# A nanobody at the C-terminal domain of a Botrytis AMP-binding enzyme

A tryptophan, the only one in the target sequence, sits on a helix at this binding site. Nearby lie a short hydrophobic strand, several loop residues and a helical stretch that runs to the end of the chain. The target is an AMP-binding enzyme C-terminal domain-containing protein from Botrytis, possibly just one domain of it, and the binder is a 120-residue nanobody. No design here has been made or tested, so all structures and binding effects are predictions.

Target: MERIIAAHPEVAAVLFVGTRRPKGALLVELRNRSEDKDVFLESLWPLVEEENKPVPYIARITRYMILITDEAIPMARSVKGTIERRGTVRLYEQKLDVLSAVHA

Starting nanobody: DVQLVESGGGLVQAGGSLGLSCAASGTSSSINAMGWYRQAPGKQREMVATSTSKGTTLYADSAKGRFTISRDNAKNTVYLQMNSLKPEDTAVYYCNYLQPRRVVFFLEYWGQGTQVTVSS

Co-folded model of the target and the binder:
Amino acid sequence: MERIIAAHPEVAAVLFVGTRRPKGALLVELRNRSEDKDVFLESLWPLVEEENKPVPYIARITRYMILITDEAIPMARSVKGTIERRGTVRLYEQKLDVLSAVHA
Amino acid sequence: DVQLVESGGGLVQAGGSLGLSCAASGTSSSINAMGWYRQAPGKQREMVATSTSKGTTLYADSAKGRFTISRDNAKNTVYLQMNSLKPEDTAVYYCNYLQPRRVVFFLEYWGQGTQVTVSS
Repeated sequence: MERIIAAHPEVAAVLFVGTRRPKGALLVELRNRSEDKDVFLESLWPLVEEENKPVPYIARITRYMILITDEAIPMARSVKGTIERRGTVRLYEQKLDVLSAVHA
Repeated sequence: DVQLVESGGGLVQAGGSLGLSCAASGTSSSINAMGWYRQAPGKQREMVATSTSKGTTLYADSAKGRFTISRDNAKNTVYLQMNSLKPEDTAVYYCNYLQPRRVVFFLEYWGQGTQVTVSS
């Protein structure tokens, strides 16, 4: 899933988060922060929907669990610039928990 | 747009209690989460407690057993009762309102913050 979503022209980085929650989530960092988020999500959703097809229903990503990262809370990166998965998840864990609870 | 009005902060001695309230106006969403975050000097803003419109509550580990969140859905108001306060609870406490968007992930609103100071 991450590899296919990362190919989207407006995606700078993407991280799939599938643990501790009923449904999977995507963290997405946009290349252009001024991009219209509604337009972006409509362009992204067909890719997510195709990647969801082989996934069991309970683990599929819903629209409400696609989180565009805040400029103020960028994804965690190593000194080499690669995404640090655990650090990034920790930064967004509380927000993901709230989003999951709102939709439960 | 949602506007948040916070009240109830102040100075209290360690071991004391303090109640915070936050009223939301301008909202039309029946599905939402309201709660409290705090930020101490030199630290990142962190969740303290959240209550959803559907009745789910979330607490930070540091708040469990000492803090209680409650809400009045008719008034769009959330309350945080803080007991057994410690000096490390000293922070600016921010009300937070989050609602799902139709085709995007969410809208989020913040209060101006209220200072809570716990003296030893």

Numbering is sequential along each chain and follows no antibody scheme. Every mutation is in the binder, and each variant is built from and compared with the incumbent, the best design so far.

## CDR2 and the C-terminal helix

Thr56→Arg replaces a CDR2 residue that only grazes target Ala101. Computed binding holds about level, and the starting design remains the incumbent. The arginine reaches the target's last residue, Ala104, but that contact apparently adds little by itself.

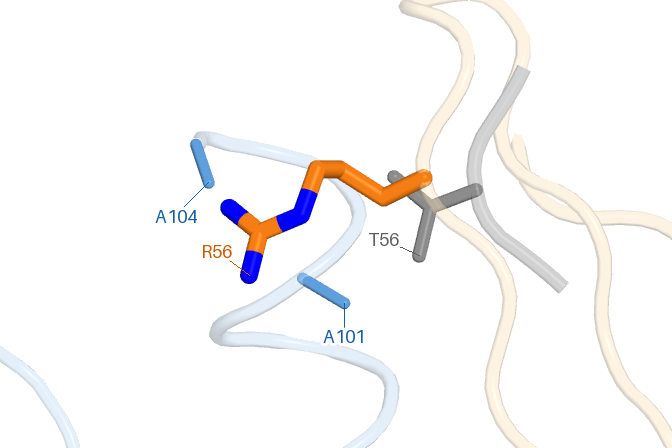
Thr56→Arg beside target Ala101 and Ala104, with the old side chain gray, the new one orange and target residues blue. Here and below, any dashes link polar atoms that lie close in one sampled model; only those that persist from model to model count as bonds in the text.

Ala33→Leu, Thr56→Glu and Phe105→Leu come together. Ala33 brushes target Val98 and Val102, Thr56 brushes Ala101, and Phe105 rests on the target strand Ile66–Leu67–Ile68. The variant comes out behind in the prediction, without a reliable pose. A leucine may cover that greasy strand less well than a ring, though any of the mutations could be responsible.

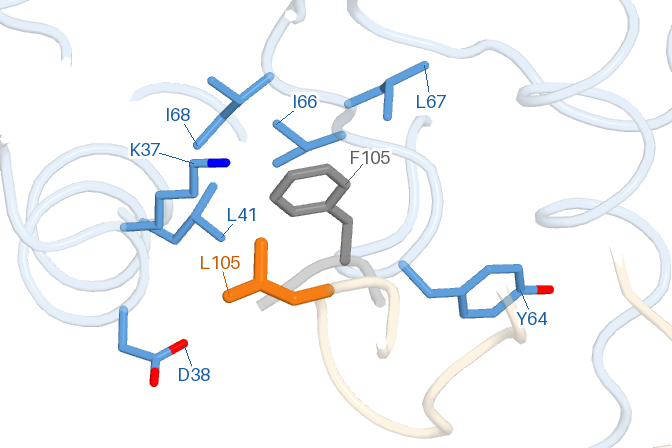
Phe105→Leu near target Leu41, Tyr64, Ile66, Leu67 and Ile68.

Thr52→Ile alters a residue lying against target Ala101 and Val102. The prediction shows no real change, and the incumbent stays. Isoleucine keeps those partners and adds target Val98, while the framework gains packing but binder Met47 loses its backbone hydrogen bond to target Gln94. The gains and the loss may cancel.

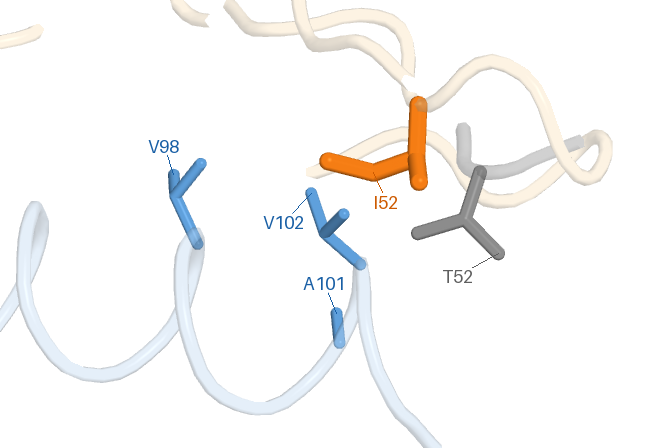
Thr52→Ile with target Val98, Ala101 and Val102.

Lys54→Phe replaces a side chain that hydrogen-bonds to the backbone of target Ala104. Computed binding goes down, and the model finds no convincing placement. A phenyl ring cannot donate that bond, which suggests that the end of the target chain favors a polar partner.

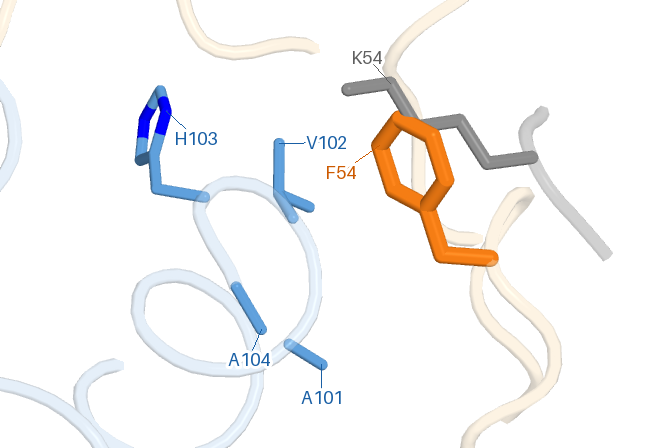
Lys54→Phe beside target residues Ala101 to Ala104.

Asn32→Val, Thr52→Val and Leu98→Ser all affect contacts with the C-terminal helix. Asn32 skims target Val102, Thr52 meets Ala101 and Val102, and Leu98 leans on target Leu99. This combination falls behind in the prediction, its pose uncertain. Since position 52 tolerates isoleucine, the small polar serine facing Leu99 is a likelier suspect, though an unproven one.

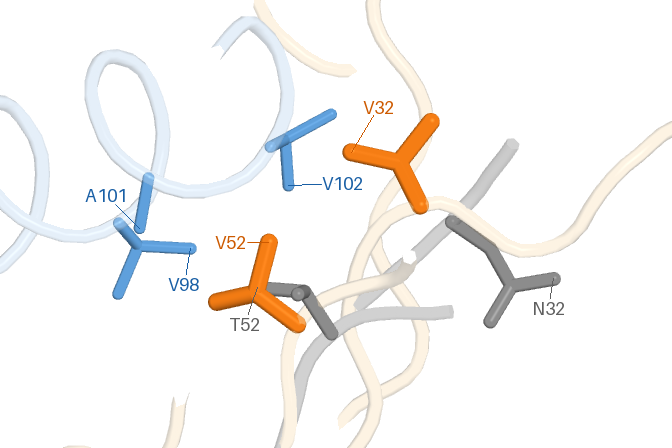
Thr52→Val and Asn32→Val, laid onto the earlier pose, with target Val98, Ala101 and Val102.

## Lys95 and its surroundings

The next variant combines Ala33→Trp, Leu58→Arg and Glu108→Leu. Ala33 lies lightly against target Val98 and Val102, Leu58 covers that same Val98, and Glu108 forms a salt bridge with target Lys95. Computed binding drops sharply, and no dependable pose emerges. Crowding at 33, a charge against a hydrophobic surface at 58 and the loss of the ion pair are all plausible causes.

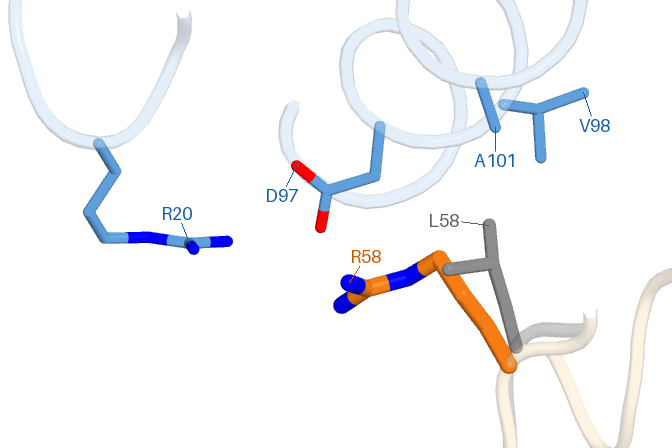
Leu58→Arg, laid onto the earlier pose, near target Asp97, Val98 and Ala101.

Glu108→Asp shortens the acid paired with target Lys95 by one methylene. Computed binding goes up, and this variant becomes the incumbent. The salt bridge survives, binder Lys54 adds a hydrogen bond to the backbone of target His103, and binder Val103 meets target Glu42. The shorter acid may let CDR3 settle differently while keeping the charges paired.

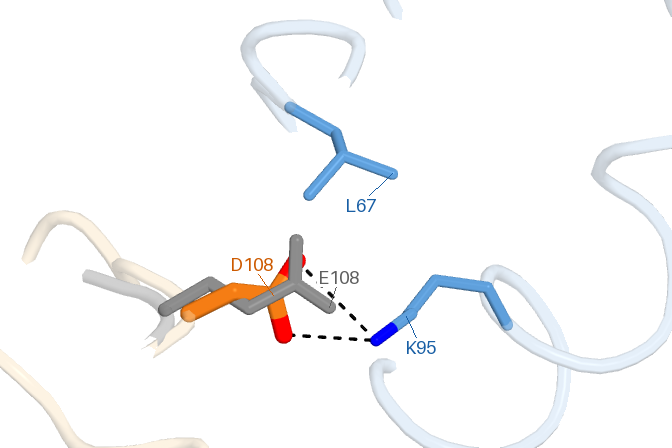
Glu108→Asp with target Leu67 and Lys95, the old binder laid onto the new pose.

In CDR1, Ile31→Leu reshapes a side chain that just reaches target Val102. The prediction rates the two designs about equal, so the mutation is not kept. Leucine sits more fully against Val102, but extra contact at this edge seems to matter little.

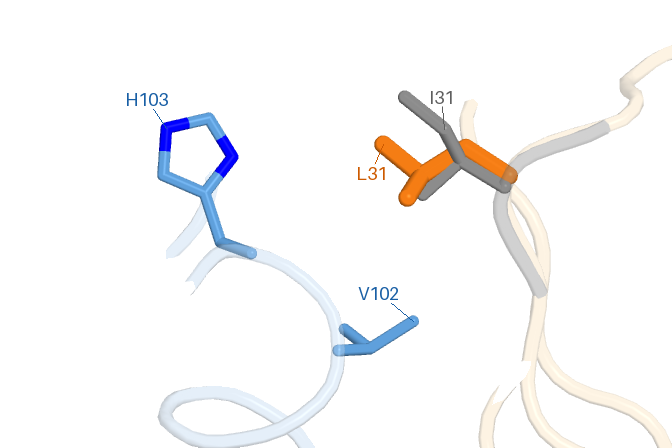
Ile31→Leu next to target Val102 and His103.

Leu58→Pro, Val103→Arg and Asp108→Phe replace residues that now touch target Asp97, Glu42 and Lys95, respectively. The variant lands far behind in the prediction and cannot be placed with confidence. Arginine might suit Glu42, but proline restricts the backbone and phenylalanine gives up the salt bridge, so its own effect is hidden.

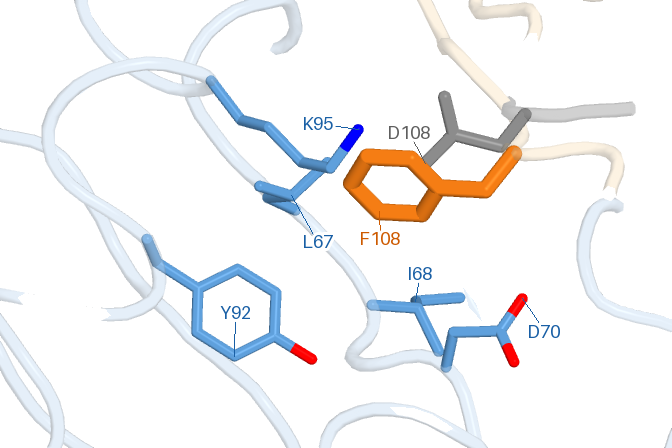
Asp108→Phe among target Leu67, Ile68, Asp70, Tyr92 and Lys95.

Leu98→Val trims the binder residue resting on target Leu99. Down goes computed binding. The valine has no lasting target contact, and binder Val103, Phe105 and Trp110 lose their packing against target Glu42, Ile66 and Asp70, respectively. With the loop in its present form, the shorter side chain seems unable to reach the helix.

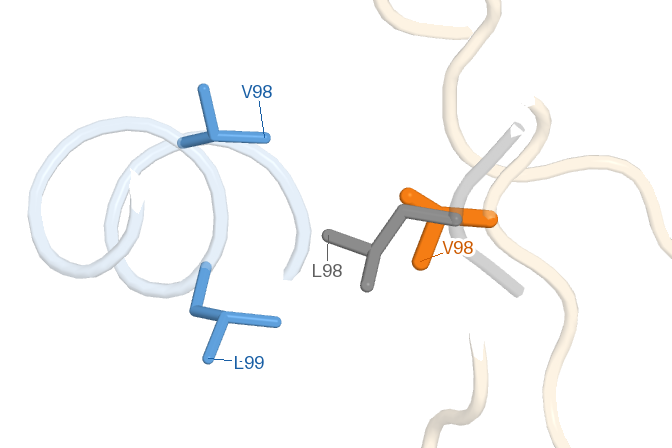
Leu98→Val opposite target Val98 and Leu99.

## The aromatic pair in CDR3

Lys54→Thr, Asn96→Glu and Phe106→Gln are tried together. Lys54 bonds to the backbone of target His103 and Ala104, Asn96 grazes target Lys95, and Phe106 nestles among target Tyr64, Leu99 and Val102. The variant comes out behind in the prediction. Glu96 forms a salt bridge with Lys95, but Thr54 and Gln106 make only glancing contacts, and binder Tyr37 leaves Lys95. The new ion pair probably cannot repay the lost hydrogen bonds and aromatic packing.

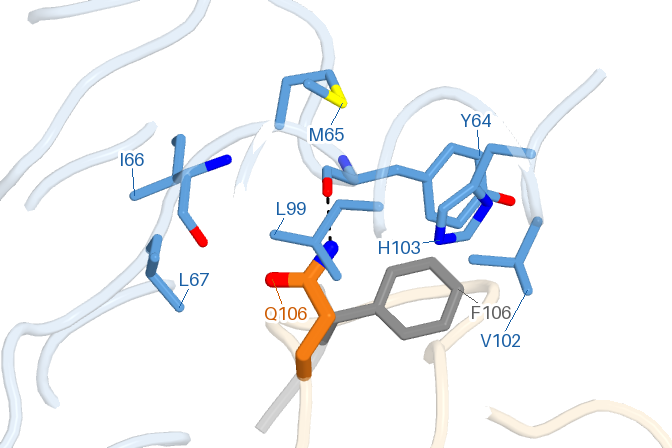
Phe106→Gln near target Tyr64, Ile66, Leu67, Leu99 and Val102.

Thr56→Asp, Asn96→Val and Phe106→Val change the residues on target Ala101, beside Lys95 and in the Tyr64–Leu99–Val102 pocket, respectively. Computed binding falls steeply, with no trustworthy pose. Valine is hydrophobic but may be too small for the pocket, and the other mutations could add to the loss.

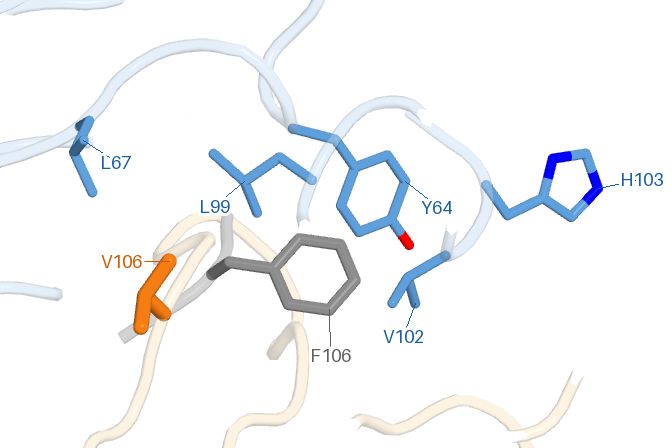
Phe106→Val with target Tyr64, Leu67, Leu99, Val102 and His103.

Another variant carries Thr52→Gly, Val104→Leu and Phe105→Pro. Thr52 sits on target Ala101 and Val102, Val104 skims target Arg63 and Tyr64, and Phe105 now lies among target Leu41, Trp45, Arg63 and Ile66. The prediction puts it far behind and leaves its placement unresolved. Proline removes the ring and may distort CDR3, while glycine strips a side chain from the helix contact.

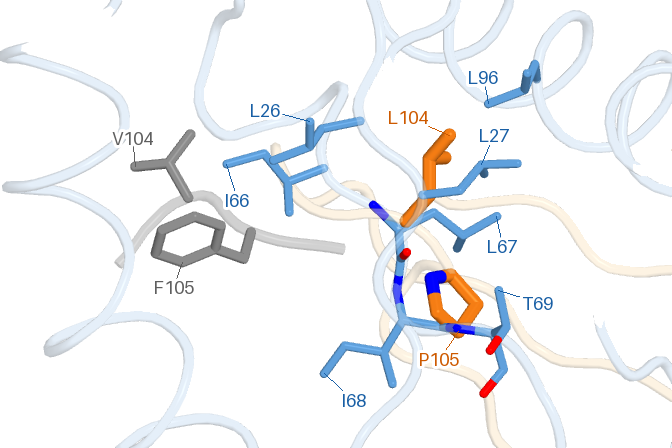
Phe105→Pro and Val104→Leu, laid onto the earlier pose, near target Leu27, Ile66, Leu67 and Ile68.

Leu58→Met, Val104→Leu and Phe105→Asn alter the contact with target Asp97, the light touch on Arg63 and Tyr64, and the ring beside Trp45. Computed binding goes down by a wide margin. Met58 covers target Asp97 and Val98, and Leu104 meets Glu42 and Arg63, but Asn105 merely brushes Leu41. Binder Tyr37, Lys54 and Trp110 also lose contacts. Both other mutated positions keep their packing, so the emptied hydrophobic pocket is the likeliest cause.

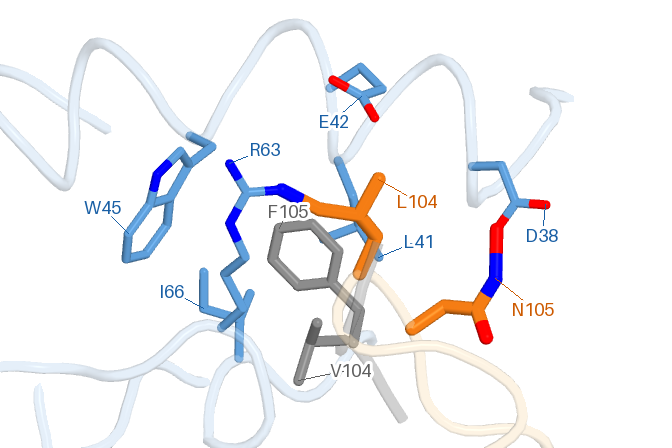
Phe105→Asn and Val104→Leu with target Leu41, Glu42, Trp45, Arg63 and Ile66.

## The Arg63–Tyr64 loop and the rim of the site

Asn32→Arg, Thr56→Arg and Pro100→Leu span all three CDRs. Asn32 hardly reaches target Val102, Thr56 rests on Ala101, and Pro100 has no persistent partner at this stage. The variant comes out ahead in the prediction and takes over as incumbent.

Arg32 lies against Val102, Arg56 against Ala101 and Ala104, and Leu100 against target Tyr64. Binder Val103 gains packing on target Asp38 and a backbone hydrogen bond to Arg63, and Val104 settles onto Arg63, although Lys54 loses its bond to His103. Replacing proline may free CDR3 to fit the target loop. Arg56 alone made little difference earlier, but credit cannot be assigned within this trio.

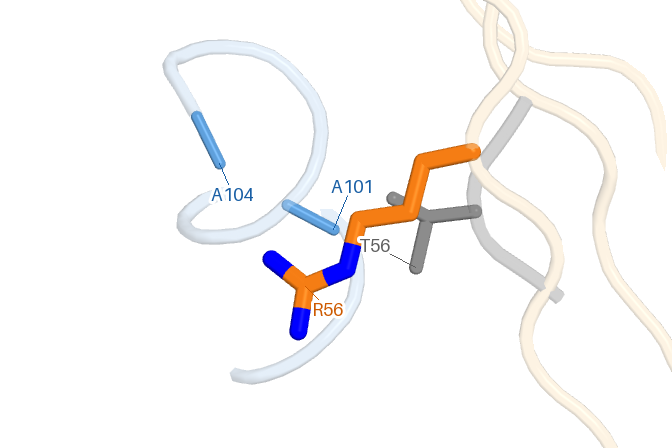
Thr56→Arg alongside target Ala101 and Ala104.

Asp108→Tyr puts a ring in place of the acid paired with target Lys95. Computed binding declines. Tyrosine lies against target Leu67 and Lys95 and hydrogen-bonds to the lysine's backbone, and binder Trp110 also gains contact with Lys95. Even so, this packing appears to be worth less than the salt bridge.

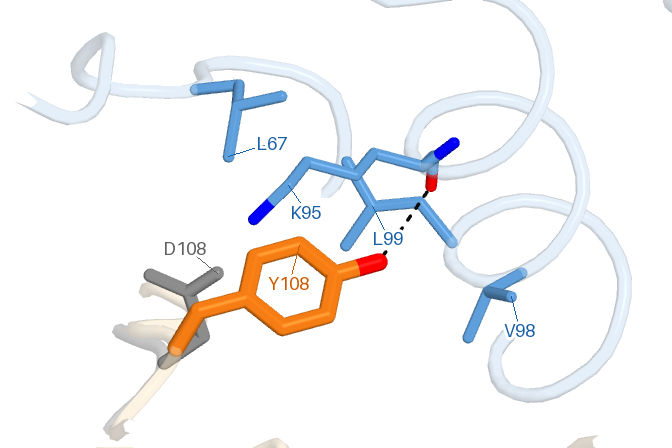
Asp108→Tyr with target Leu67, Lys95, Val98 and Leu99.

Next come Lys54→Gly, Leu100→Val and Val104→Phe. Lys54 now only skirts target Val102, His103 and Ala104, while Leu100 touches Tyr64 and Val104 touches both Arg63 and Tyr64. In the prediction, the variant trails the incumbent. Val100 and Phe104 both meet Tyr64, but position 104 loses Arg63 and Gly54 has no stable contact. Either loss could contribute.

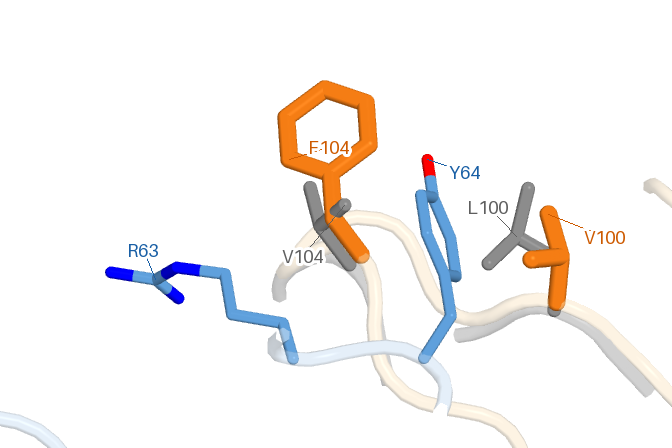
Val104→Phe and Leu100→Val beside target Arg63 and Tyr64.

Ser28→Leu, Leu98→Val and Val104→Pro form another trio. Ser28 has no regular partner, Leu98 rests on target Leu99, and Val104 lies on target Arg63 and Tyr64. Computed binding rises, and all three mutations are carried forward.

Leu28 still stays clear of the target, Pro104 sits on Arg63, and this time the valine at 98 does reach Leu99. Binder Gln44 gains packing and a backbone hydrogen bond with target Arg90, and Asn96 bonds to target Lys95. Binder Thr52 loses Val102, and Trp110 loses a hydrogen bond to Asp70. Leu98→Val was unfavorable alone in an earlier incumbent, so its effect may depend on the shape of CDR3, which now carries Leu100 and Pro104.

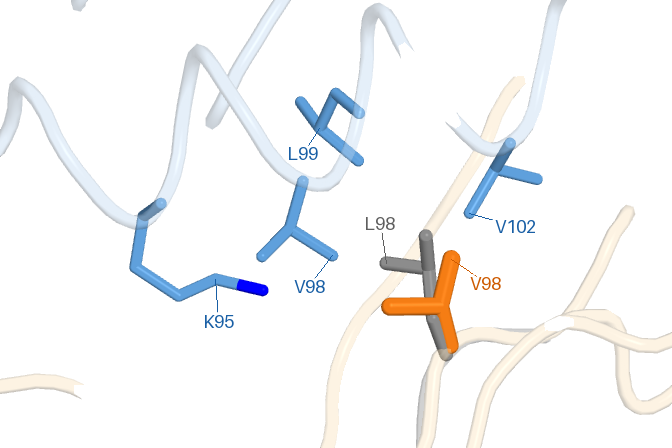
Leu98→Val facing target Lys95, Val98, Leu99 and Val102.

Arg101→Val, Pro104→Tyr and Leu107→Gly replace a salt bridge to target Asp38 and packing against target Arg63 and Lys37, respectively. The variant comes out far behind in the prediction, with no credible pose. Losing the ion pair and loosening the loop could both contribute.

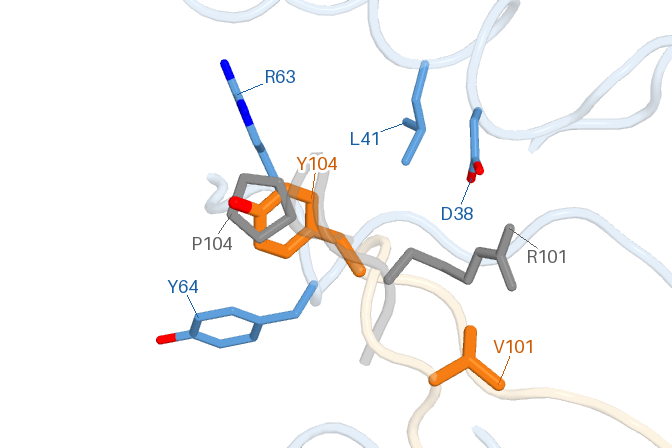
Pro104→Tyr and Arg101→Val near target Asp38, Leu41, Arg63 and Tyr64.

## What the target wants

The best design carries Ser28→Leu, Asn32→Arg, Thr56→Arg, Leu98→Val, Pro100→Leu, Val104→Pro and Glu108→Asp. It comes out far ahead of the starting nanobody in the prediction, with a confidently modelled interface.

Final nanobody: DVQLVESGGGLVQAGGSLGLSCAASGTLSSIRAMGWYRQAPGKQREMVATSTSKGRTLYADSAKGRFTISRDNAKNTVYLQMNSLKPEDTAVYYCNYVQLRRVPFFLDYWGQGTQVTVSS

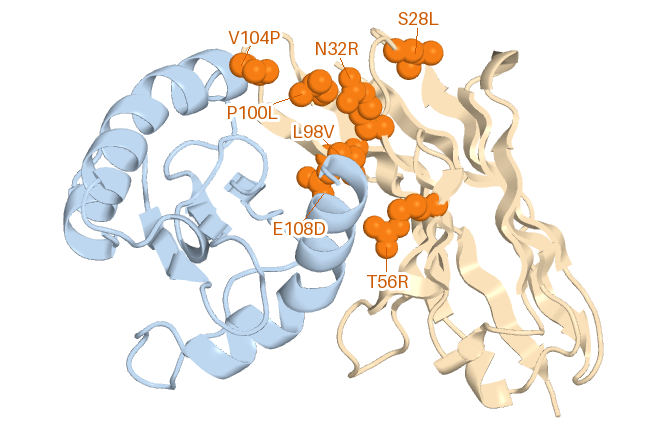
The final complex, with the target pale blue, the binder pale orange and the side chains that differ from the start as orange spheres.

The predictions favor a CDR3 built around two aromatic side chains: Phe105 against target Leu41, Trp45, Arg63 and Ile66, and Phe106 against target Tyr64, Leu99, Val102 and His103. Every variant replacing either falls behind, although each also carries other mutations.

They also favor charge pairing on either side of those rings. Target Lys95 is best served by an acid at binder position 108, with aspartate ahead of glutamate. Arg101 pairs with target Asp38, though its contribution is never isolated. At the end of the target chain, Lys54 offers a hydrogen bond to the backbone of Ala104.

Around this core, the favored design has hydrophobic side chains at 98 and 100 facing target Leu99 and Tyr64, a compact residue at 104 against Arg63, and arginines at 32 and 56 along the C-terminal helix. Framework residues Tyr37, Gln44, Arg45, Met47 and Trp110 extend the contact surface.

The predictions argue against shrinking either phenylalanine, removing the charge at 108 or replacing Lys54. Bulk at 33, acids at 56 and replacements for Leu58 also appear only in losing combinations. Added contact does not always raise computed binding, and a mutation that loses in one version of a loop may be tolerated in another.